The target is a Cro/CI family transcriptional regulator from Pseudomonas.

Target sequence: MRPEEILIPQYDVRGAMGHGQVPADYNEAIRNLVIREDVLREKGVTYTSPEALAMITGWGQSMEGTINDKDPVIVDRGVNEFIGEGVYVLTWHGLLYIKRVQQKDAEHFWLISDNPKNKDLEARIEDVTIHAKVLLVWNAKKV

Starting nanobody sequence: EVQLVESGGGLVQAGGSLRLSCVASGITSSLDSVAWYRQPPGNERDWVATIGSAKTNYADSVKGRFTVSRDNAKNTLYLQMNSLEPEDTATYYCWDFWDNIWGQGTLVTVSS

The predicted pose of the binder on its target:
Amino acid sequence: MRPEEILIPQYDVRGAMGHGQVPADYNEAIRNLVIREDVLREKGVTYTSPEALAMITGWGQSMEGTINDKDPVIVDRGVNEFIGEGVYVLTWHGLLYIKRVQQKDAEHFWLISDNPKNKDLEARIEDVTIHAKVLLVWNAKKV
Amino acid sequence: EVQLVESGGGLVQAGGSLRLSCVASGITSSLDSVAWYRQPPGNERDWVATIGSAKTNYADSVKGRFTVSRDNAKNTLYLQMNSLEPEDTATYYCWDFWDNIWGQGTLVTVSS
Repeated sequence: MRPEEILIPQYDVRGAMGHGQVPADYNEAIRNLVIREDVLREKGVTYTSPEALAMITGWGQSMEGTINDKDPVIVDRGVNEFIGEGVYVLTWHGLLYIKRVQQKDAEHFWLISDNPKNKDLEARIEDVTIHAKVLLVWNAKKV
Repeated sequence: EVQLVESGGGLVQAGGSLRLSCVASGITSSLDSVAWYRQPPGNERDWVATIGSAKTNYADSVKGRFTVSRDNAKNTLYLQMNSLEPEDTATYYCWDFWDNIWGQGTLVTVSS
């Protein structure tokens, strides 16, 4: 691996999903990503450290339009708290989610589904554990 | 290889206290996304608490009675359980989110 390159390992999120969260057709097409740091910089991506980066496979329909089912997603595991509006990997009441998070008030978050067919959820800040921030999504399109 | 080992379980009377330990060994990067779960006899595992880098989150059923703390020098998480009730009877597990590692569990029995 060249000095300008970062290895971003695939993380299998199925182990972190609760019973019934794993989609029947969940499948990871990409195992690891080696990428040049300047490619990330060109996309405006900043991160806590290269070692904190992980790749996960998106699932479900709630973030459709931003993260489609099975899209590769790069996350920063070094972000373990809310640091402003963004898309986060989080657990809430023991279940795993990828949601856009906004602070509603001093005691609550909005957990936002970017798919307009889904309803936004109000969550107490004390009930949400943030595991990572989503930095980059690869949307594959048929042409 | 990363491993999590729980200890400190046992039999205790209602109203009593216990402190559980979860010792991490290997290369676990941090304790920032480790959770305590419990499995009551004949039931599914329930989330109890998650320790994060900034704050700890608790299930409503244990809030105010249970406290999670860490000793990073020993790679150990603690679960201090006070005012125990018979409903707290369960096998208690620690779990690391990013490594996807469960401990073997430690049994807590609360007698009335």

All structures and outcomes here come from comparing computed predictions, and none is measured.

## Phe97Gly

What happens to binding when the starting nanobody, our first template, takes the CDR3 swap Phe97Gly?

Prediction: It likely goes down. Neither version is placed reliably on the target, so contacts cannot explain the drop. The template keeps Phe97.

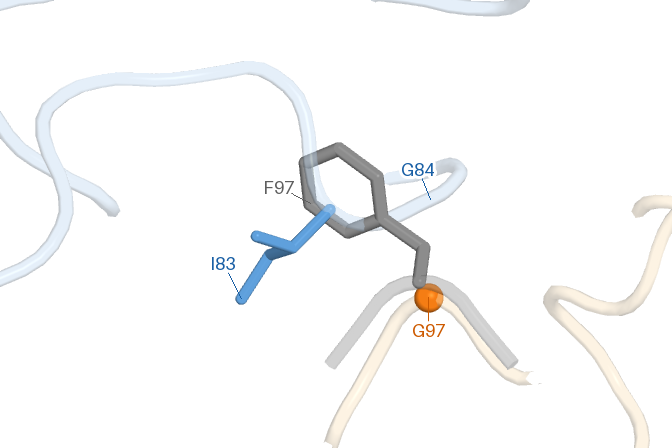
Phe97Gly, with the old binder laid onto the new pose, the old side chain gray, the new one orange, and target Ile83 and Gly84 blue. Dashes in these pictures mark polar contacts in a single prediction; the text goes by what most predictions agree on, which may be fewer bonds.

## Leu31Phe

Should the design with Leu31Phe in CDR1 bind worse than the template?

Prediction: No, it should bind better. The binder now settles into a credible pose, though Phe31 makes no lasting contact with the target, so the benefit may be indirect. This design becomes the template.

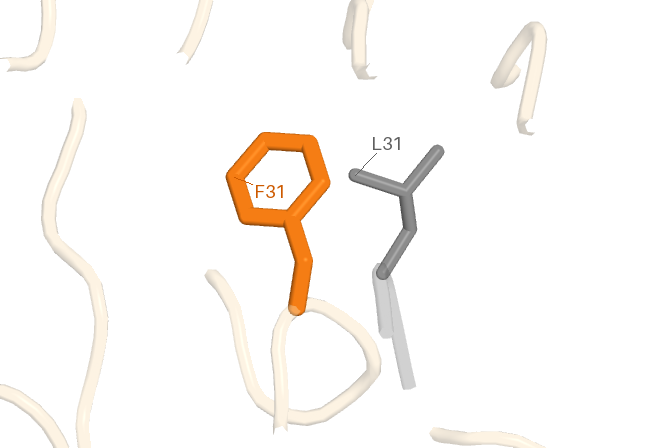
Leu31Phe, with no target residue near enough to draw.

## Gly52Tyr

If the template acquires Gly52Tyr in CDR2, which way does binding move?

Prediction: Sharply downward, most likely. Binder Gly52 just grazes target Thr129, and with tyrosine there the pose becomes uncertain. A large, rigid ring may not fit against this target strand. Gly52 stays.

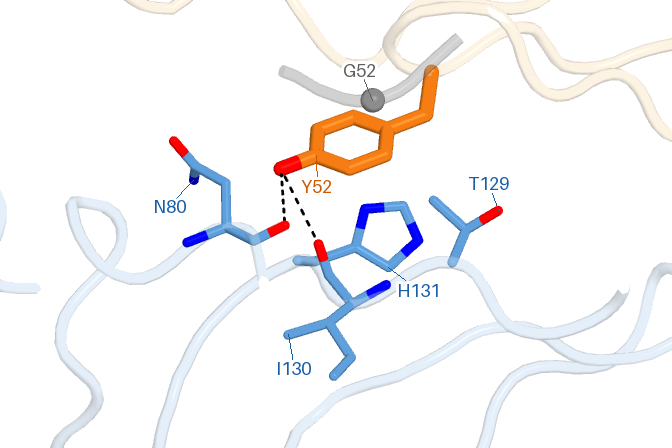
Gly52Tyr beside target Asn80, Thr129, Ile130 and His131.

## Asp32Ser

What does Asp32Ser in CDR1 do to binding?

Prediction: It likely stays put. Binder Asp32 only brushes target Asn80, and serine has no stable partner, which suggests that the acidic group adds little. The template is unchanged.

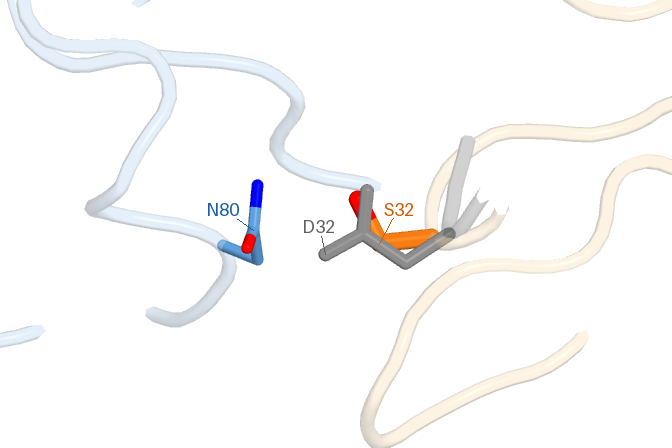
Asp32Ser near target Asn80.

## Asn100Ile

Should we expect Asn100Ile in CDR3 to weaken binding?

Prediction: Yes, this design should bind worse than the template. Binder Asn100 hydrogen-bonds to the backbone of target Asp12, while the isoleucine design has no dependable placement. Isoleucine's side chain cannot form that bond and may be a poor match for a polar spot on this loop. Asn100 stays.

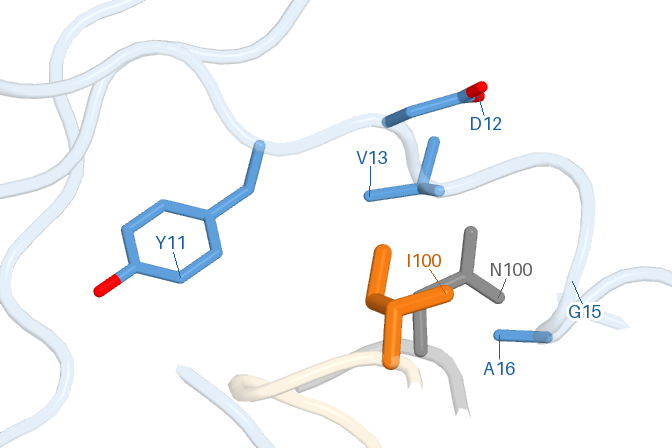
Asn100Ile beside target Tyr11, Asp12, Val13, Gly15 and Ala16.

## Asp32Leu

Suppose the template takes Asp32Leu in CDR1: where does binding go?

Prediction: Probably nowhere. Binder residue 32 trades its faint touch on target Asn80 for packing against Arg77, and binder Trp98 reaches target Ile56. However, binder Lys55 and Asn57 lose their hydrogen bonds to the backbones of target Val128 and Glu126, respectively. These changes may cancel, and the swap is set aside.

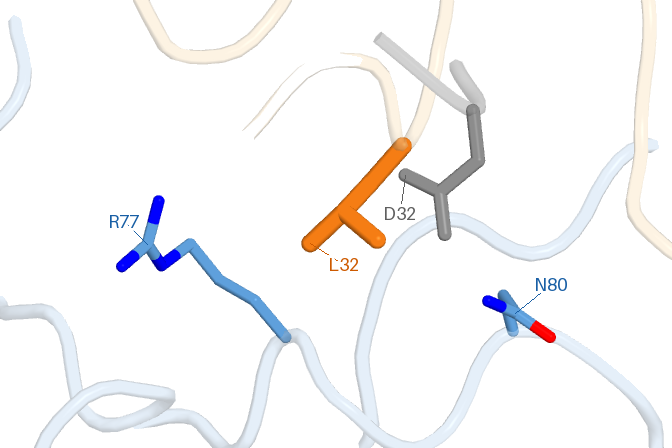
Asp32Leu near target Arg77 and Asn80.

## Phe97Tyr

What happens to binding with Phe97Tyr in CDR3?

Prediction: It likely falls steeply. Binder Phe97 rests on a largely nonpolar patch formed by target Ala16, Val89, Leu96 and His131. With tyrosine, no convincing pose emerges. The added hydroxyl may crowd the patch or be costly to bury there. The swap is dropped.

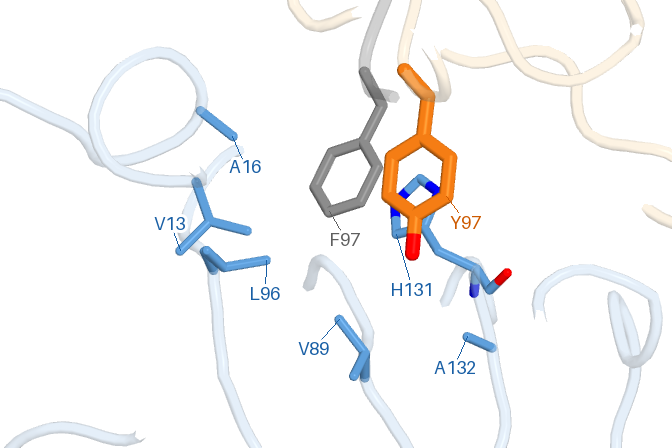
Phe97Tyr laid onto the earlier design's pose, among target Val13, Ala16, Val89, Leu96 and His131.

## Thr50Val

In deciding what to keep, should we expect Thr50Val in CDR2 to bind worse than the template?

Prediction: No, about the same. Binder Thr50 lies against target Thr129, whereas the similarly shaped valine only skims target Thr91, Thr129 and His131. Binder Asn57 loses its bond to the target Glu126 backbone, and binder Phe97 leaves target Ala16, at little apparent cost. Thr50 stays.

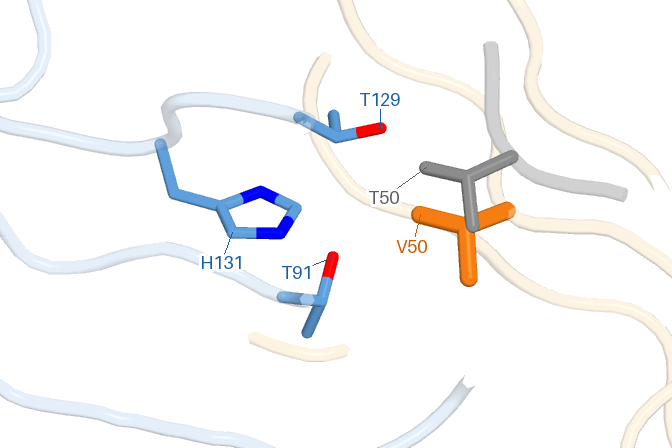
Thr50Val facing target Thr91, Thr129 and His131.

## Phe97Leu

Were the template to acquire Phe97Leu in CDR3, which direction would binding move?

Prediction: Strongly upward, most likely. Leucine keeps the ring's contacts with target Leu96 and His131, and exchanges target Ala16 and Val89 for Val13. Binder Trp98 also meets target Val13, binder Asn100 meets target Arg14, and binder Lys55 bonds to the target Glu126 backbone, although binder Asn57 slips off target Asp127.

A smaller, more flexible hydrophobic side chain plausibly fits this patch better and lets CDR3 settle against the target loop. This design becomes the template.

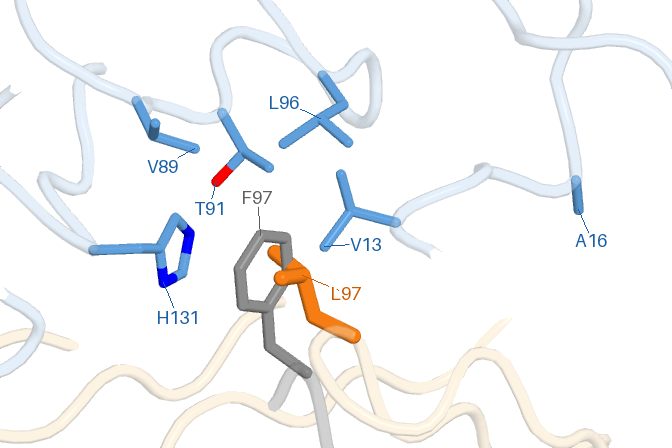
Phe97Leu among target Val13, Ala16, Val89, Leu96 and His131.

## Asn100Ser

How does binding respond to Asn100Ser in CDR3?

Prediction: It likely holds steady. Serine gives up asparagine's packing against target Asp12 and Arg14 but preserves the hydrogen bond to the Asp12 backbone. A small polar side chain seems sufficient where isoleucine fares poorly. The template keeps Asn100.

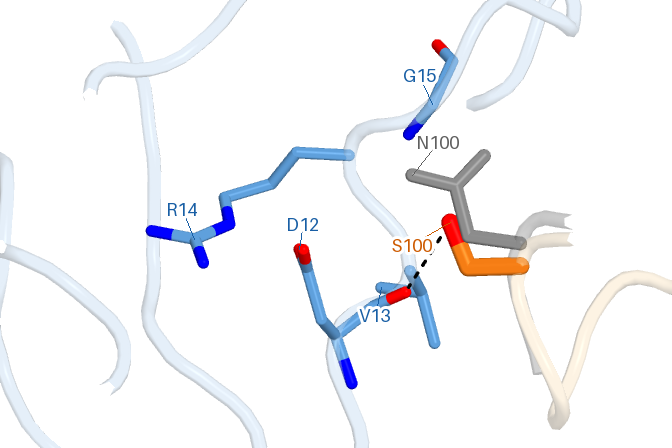
Asn100Ser beside target Asp12, Val13, Arg14 and Gly15.

## Gly52Leu

Is the design with Gly52Leu in CDR2 expected to bind worse than the template?

Prediction: No, about the same. Where glycine hardly reaches target Thr129, leucine presses against target Asn80, Thr129 and His131. In return, binder Ser53 loses target Asn80, and binder Lys55 loses its packing and backbone bond with target Glu126. The new contacts seem merely to replace old ones, and Gly52 stays.

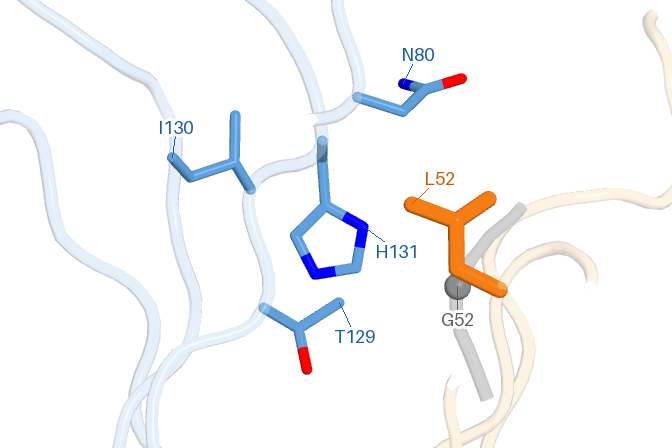
Gly52Leu beside target Asn80, Thr129, Ile130 and His131.

## Ser53Val

If Ser53Val enters the template's CDR2, which way does binding shift?

Prediction: Upward, most likely. Both serine and valine sit against target Asn80, and binder Lys55 loses its bond to the target Glu126 backbone. Valine may cover Asn80 more snugly, but the contacts alone do not account for the gain. This design becomes the template.

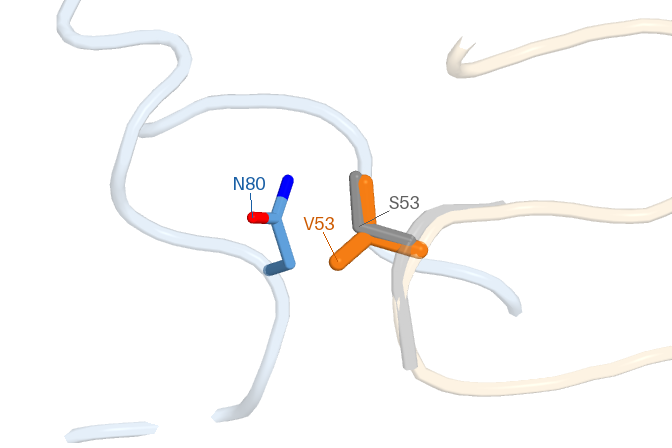
Ser53Val next to target Asn80.

## Ser29Phe

What becomes of binding with Ser29Phe in CDR1?

Prediction: It likely stays level. Binder Ser29 grazes target Arg77, and phenylalanine finds no regular partner. Binder Trp98 gains target Ile56 and binder Asp99 gains target Tyr11, perhaps offsetting the lost bond between binder Asn100 and the target Asp12 backbone. The swap is not kept.

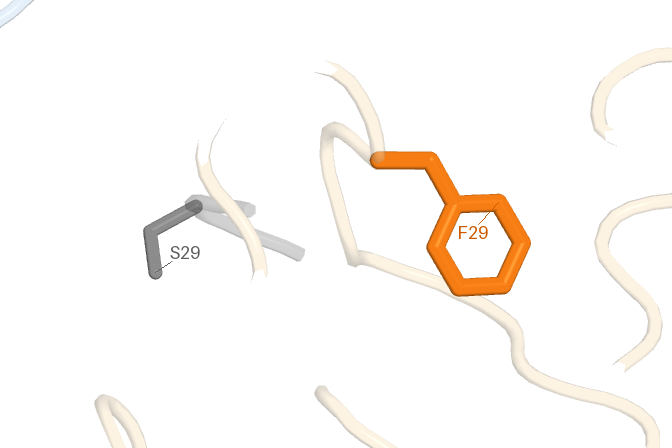
Ser29Phe, with the old binder laid onto the new pose and no target residue near enough to draw.

## Val34Ala and Asp99Leu

Should a design combining Val34Ala in CDR1 and Asp99Leu in CDR3 bind worse than the template?

Prediction: No, it should bind better. Binder residue 34 has no persistent target contact in either form. Binder residue 99 lightly touches target Tyr11 and, as leucine, Asp12 too. Binder Lys55 regains its bond to the target Glu126 backbone and leans on target Val128. Binder Trp98 gains target Ile56, while binder Tyr37 loses target Ala16.

Removing a negative charge near target Asp12 might help, but neither swap is tested alone, so neither can take the credit. Both enter the template.

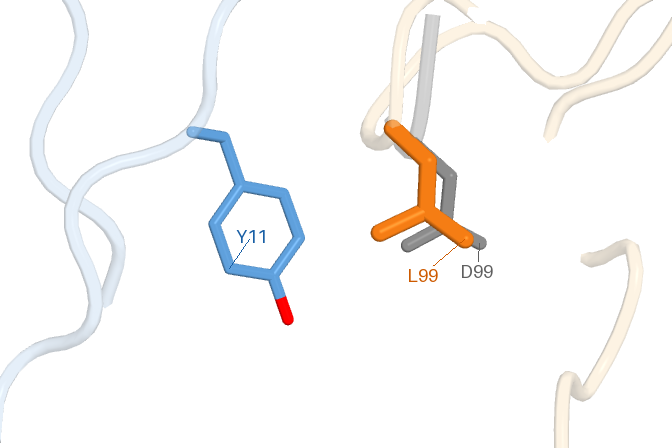
Asp99Leu near target Tyr11.

## Leu97Gly

If the template now takes Leu97Gly in CDR3, where does binding head?

Prediction: Far downward, most likely. Leucine nestles against target Val13, Leu96 and His131, while glycine retains only a glancing contact with Val13. Binder Asn100 picks up packing and a backbone hydrogen bond at target Ala16, which apparently cannot make up for the emptied hydrophobic patch. Leu97 stays.

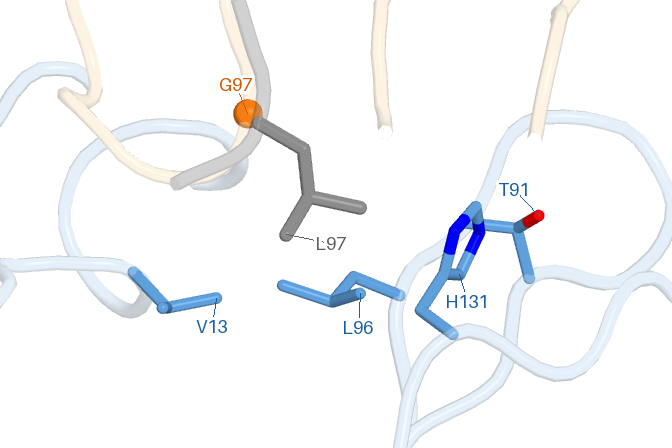
Leu97Gly among target Val13, Thr91, Leu96 and His131.

## Gly52Asn

What happens to binding when CDR2 carries Gly52Asn?

Prediction: It likely stays put. Glycine skims target Thr129 and His131, whereas asparagine rests on Thr129 and hydrogen-bonds to the backbones of target Asn80 and Ile130. Binder Thr50 meets target Thr129, binder Trp102 meets target His19, and binder Asn57 bonds to the target Asp127 backbone.

Yet binder Lys55 no longer lies along target Glu126, Val128 and Thr129. That loss, with the cost of stripping water from an amide, may absorb the gains. The template keeps Gly52.

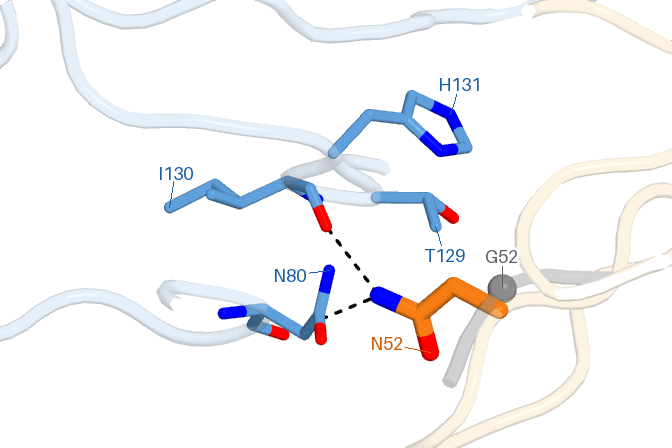
Gly52Asn beside target Asn80, Thr129, Ile130 and His131.

## Asn57Thr and Leu97Tyr

Should we expect weaker binding from Asn57Thr in CDR2 together with Leu97Tyr in CDR3?

Prediction: Yes, weaker than the template's. Threonine retains asparagine's contact with target Asp127 but loses the hydrogen bond to target Thr129. Tyrosine lies against target Thr91 in place of leucine's partners, Val13, Leu96 and His131. The earlier Phe97Tyr result casts suspicion on the tyrosine, but either swap could contribute. Neither is kept.

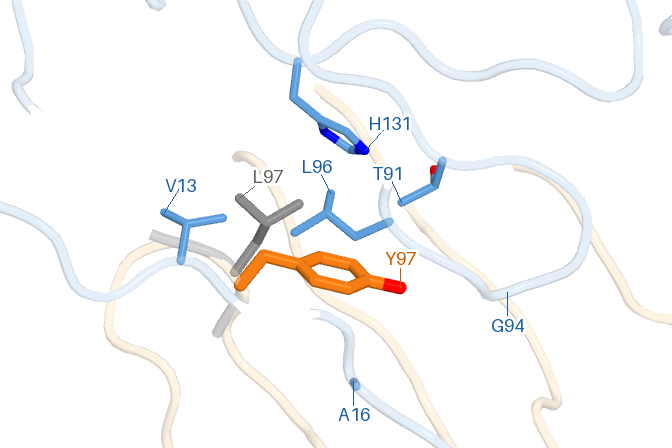
Leu97Tyr among target Val13, Thr91, Leu96 and His131.

## Ala54Val

With Ala54Val added to the template's CDR2, which direction does binding take?

Prediction: Probably neither; it stays flat. Valine firms up alanine's light touch on target Asn80, and binder Asn100 gains target Ala16. This extra packing seems to add little, and Ala54 stays.

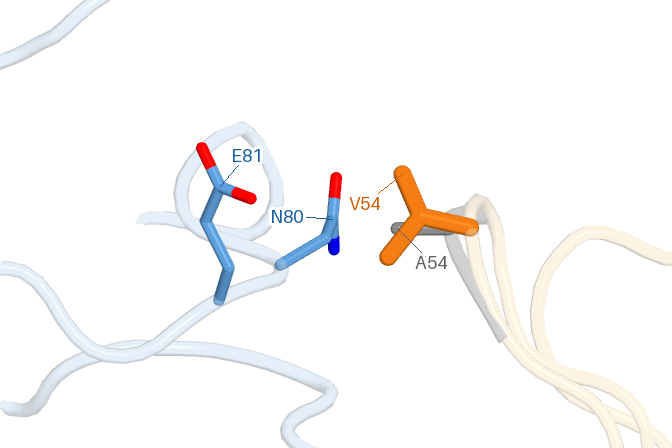
Ala54Val near target Asn80 and Glu81.

## The best design

The best design arises at the Val34Ala and Asp99Leu step and also carries Leu31Phe, Ser53Val and Phe97Leu. It is predicted to bind far better than the start, with a confidently modelled interface.

Final sequence: EVQLVESGGGLVQAGGSLRLSCVASGITSSFDSAAWYRQPPGNERDWVATIGVAKTNYADSVKGRFTVSRDNAKNTLYLQMNSLEPEDTATYYCWDLWLNIWGQGTLVTVSS

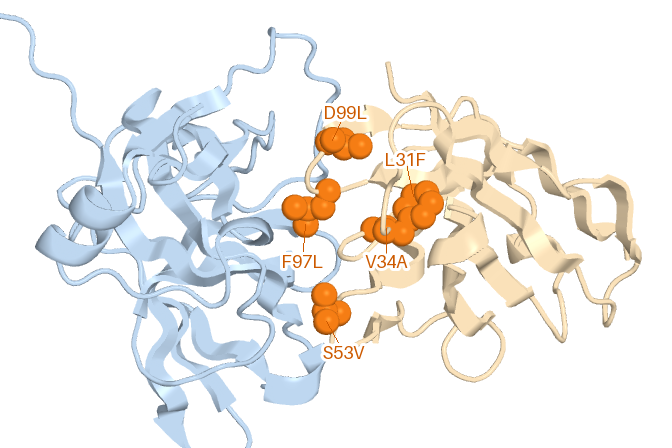
The whole final complex, with the target pale blue, the binder pale orange, and side chains that differ from the start as orange spheres.

## What does this target want from a binder?

The predictions favor a hydrophobic center in CDR3. Binder Leu97 covers target Val13, Leu96 and His131, and this medium-sized aliphatic side chain is the best of those tried there. Binder Trp98, never swapped, spreads its ring across target Tyr11, Val13, Ile56, Val75, Arg77, His131 and Ala132.

Around that center, the models place hydrogen-bonding side chains. Binder Lys55 bonds to the backbone of target Ile125, Glu126 and Val128, binder Asn57 to target Thr129, and binder Ser33 to target His131. Asparagine or serine at binder position 100 reaches the target Asp12 backbone. From the binder's framework, Tyr37 bonds to the target Gly94 backbone, while Trp47 rests on target His93 and Gly94.

The predictions also favor binder Val53 against target Asn80 and, for less clear reasons, binder Phe31 and the pairing of Ala34 with Leu99. They argue against glycine or tyrosine at binder position 97, tyrosine at 52 and isoleucine at 100. Added contacts at binder positions 32, 52 and 54 bring no expected gain, and at 32 and 52 they come at the expense of contacts made by binder Lys55.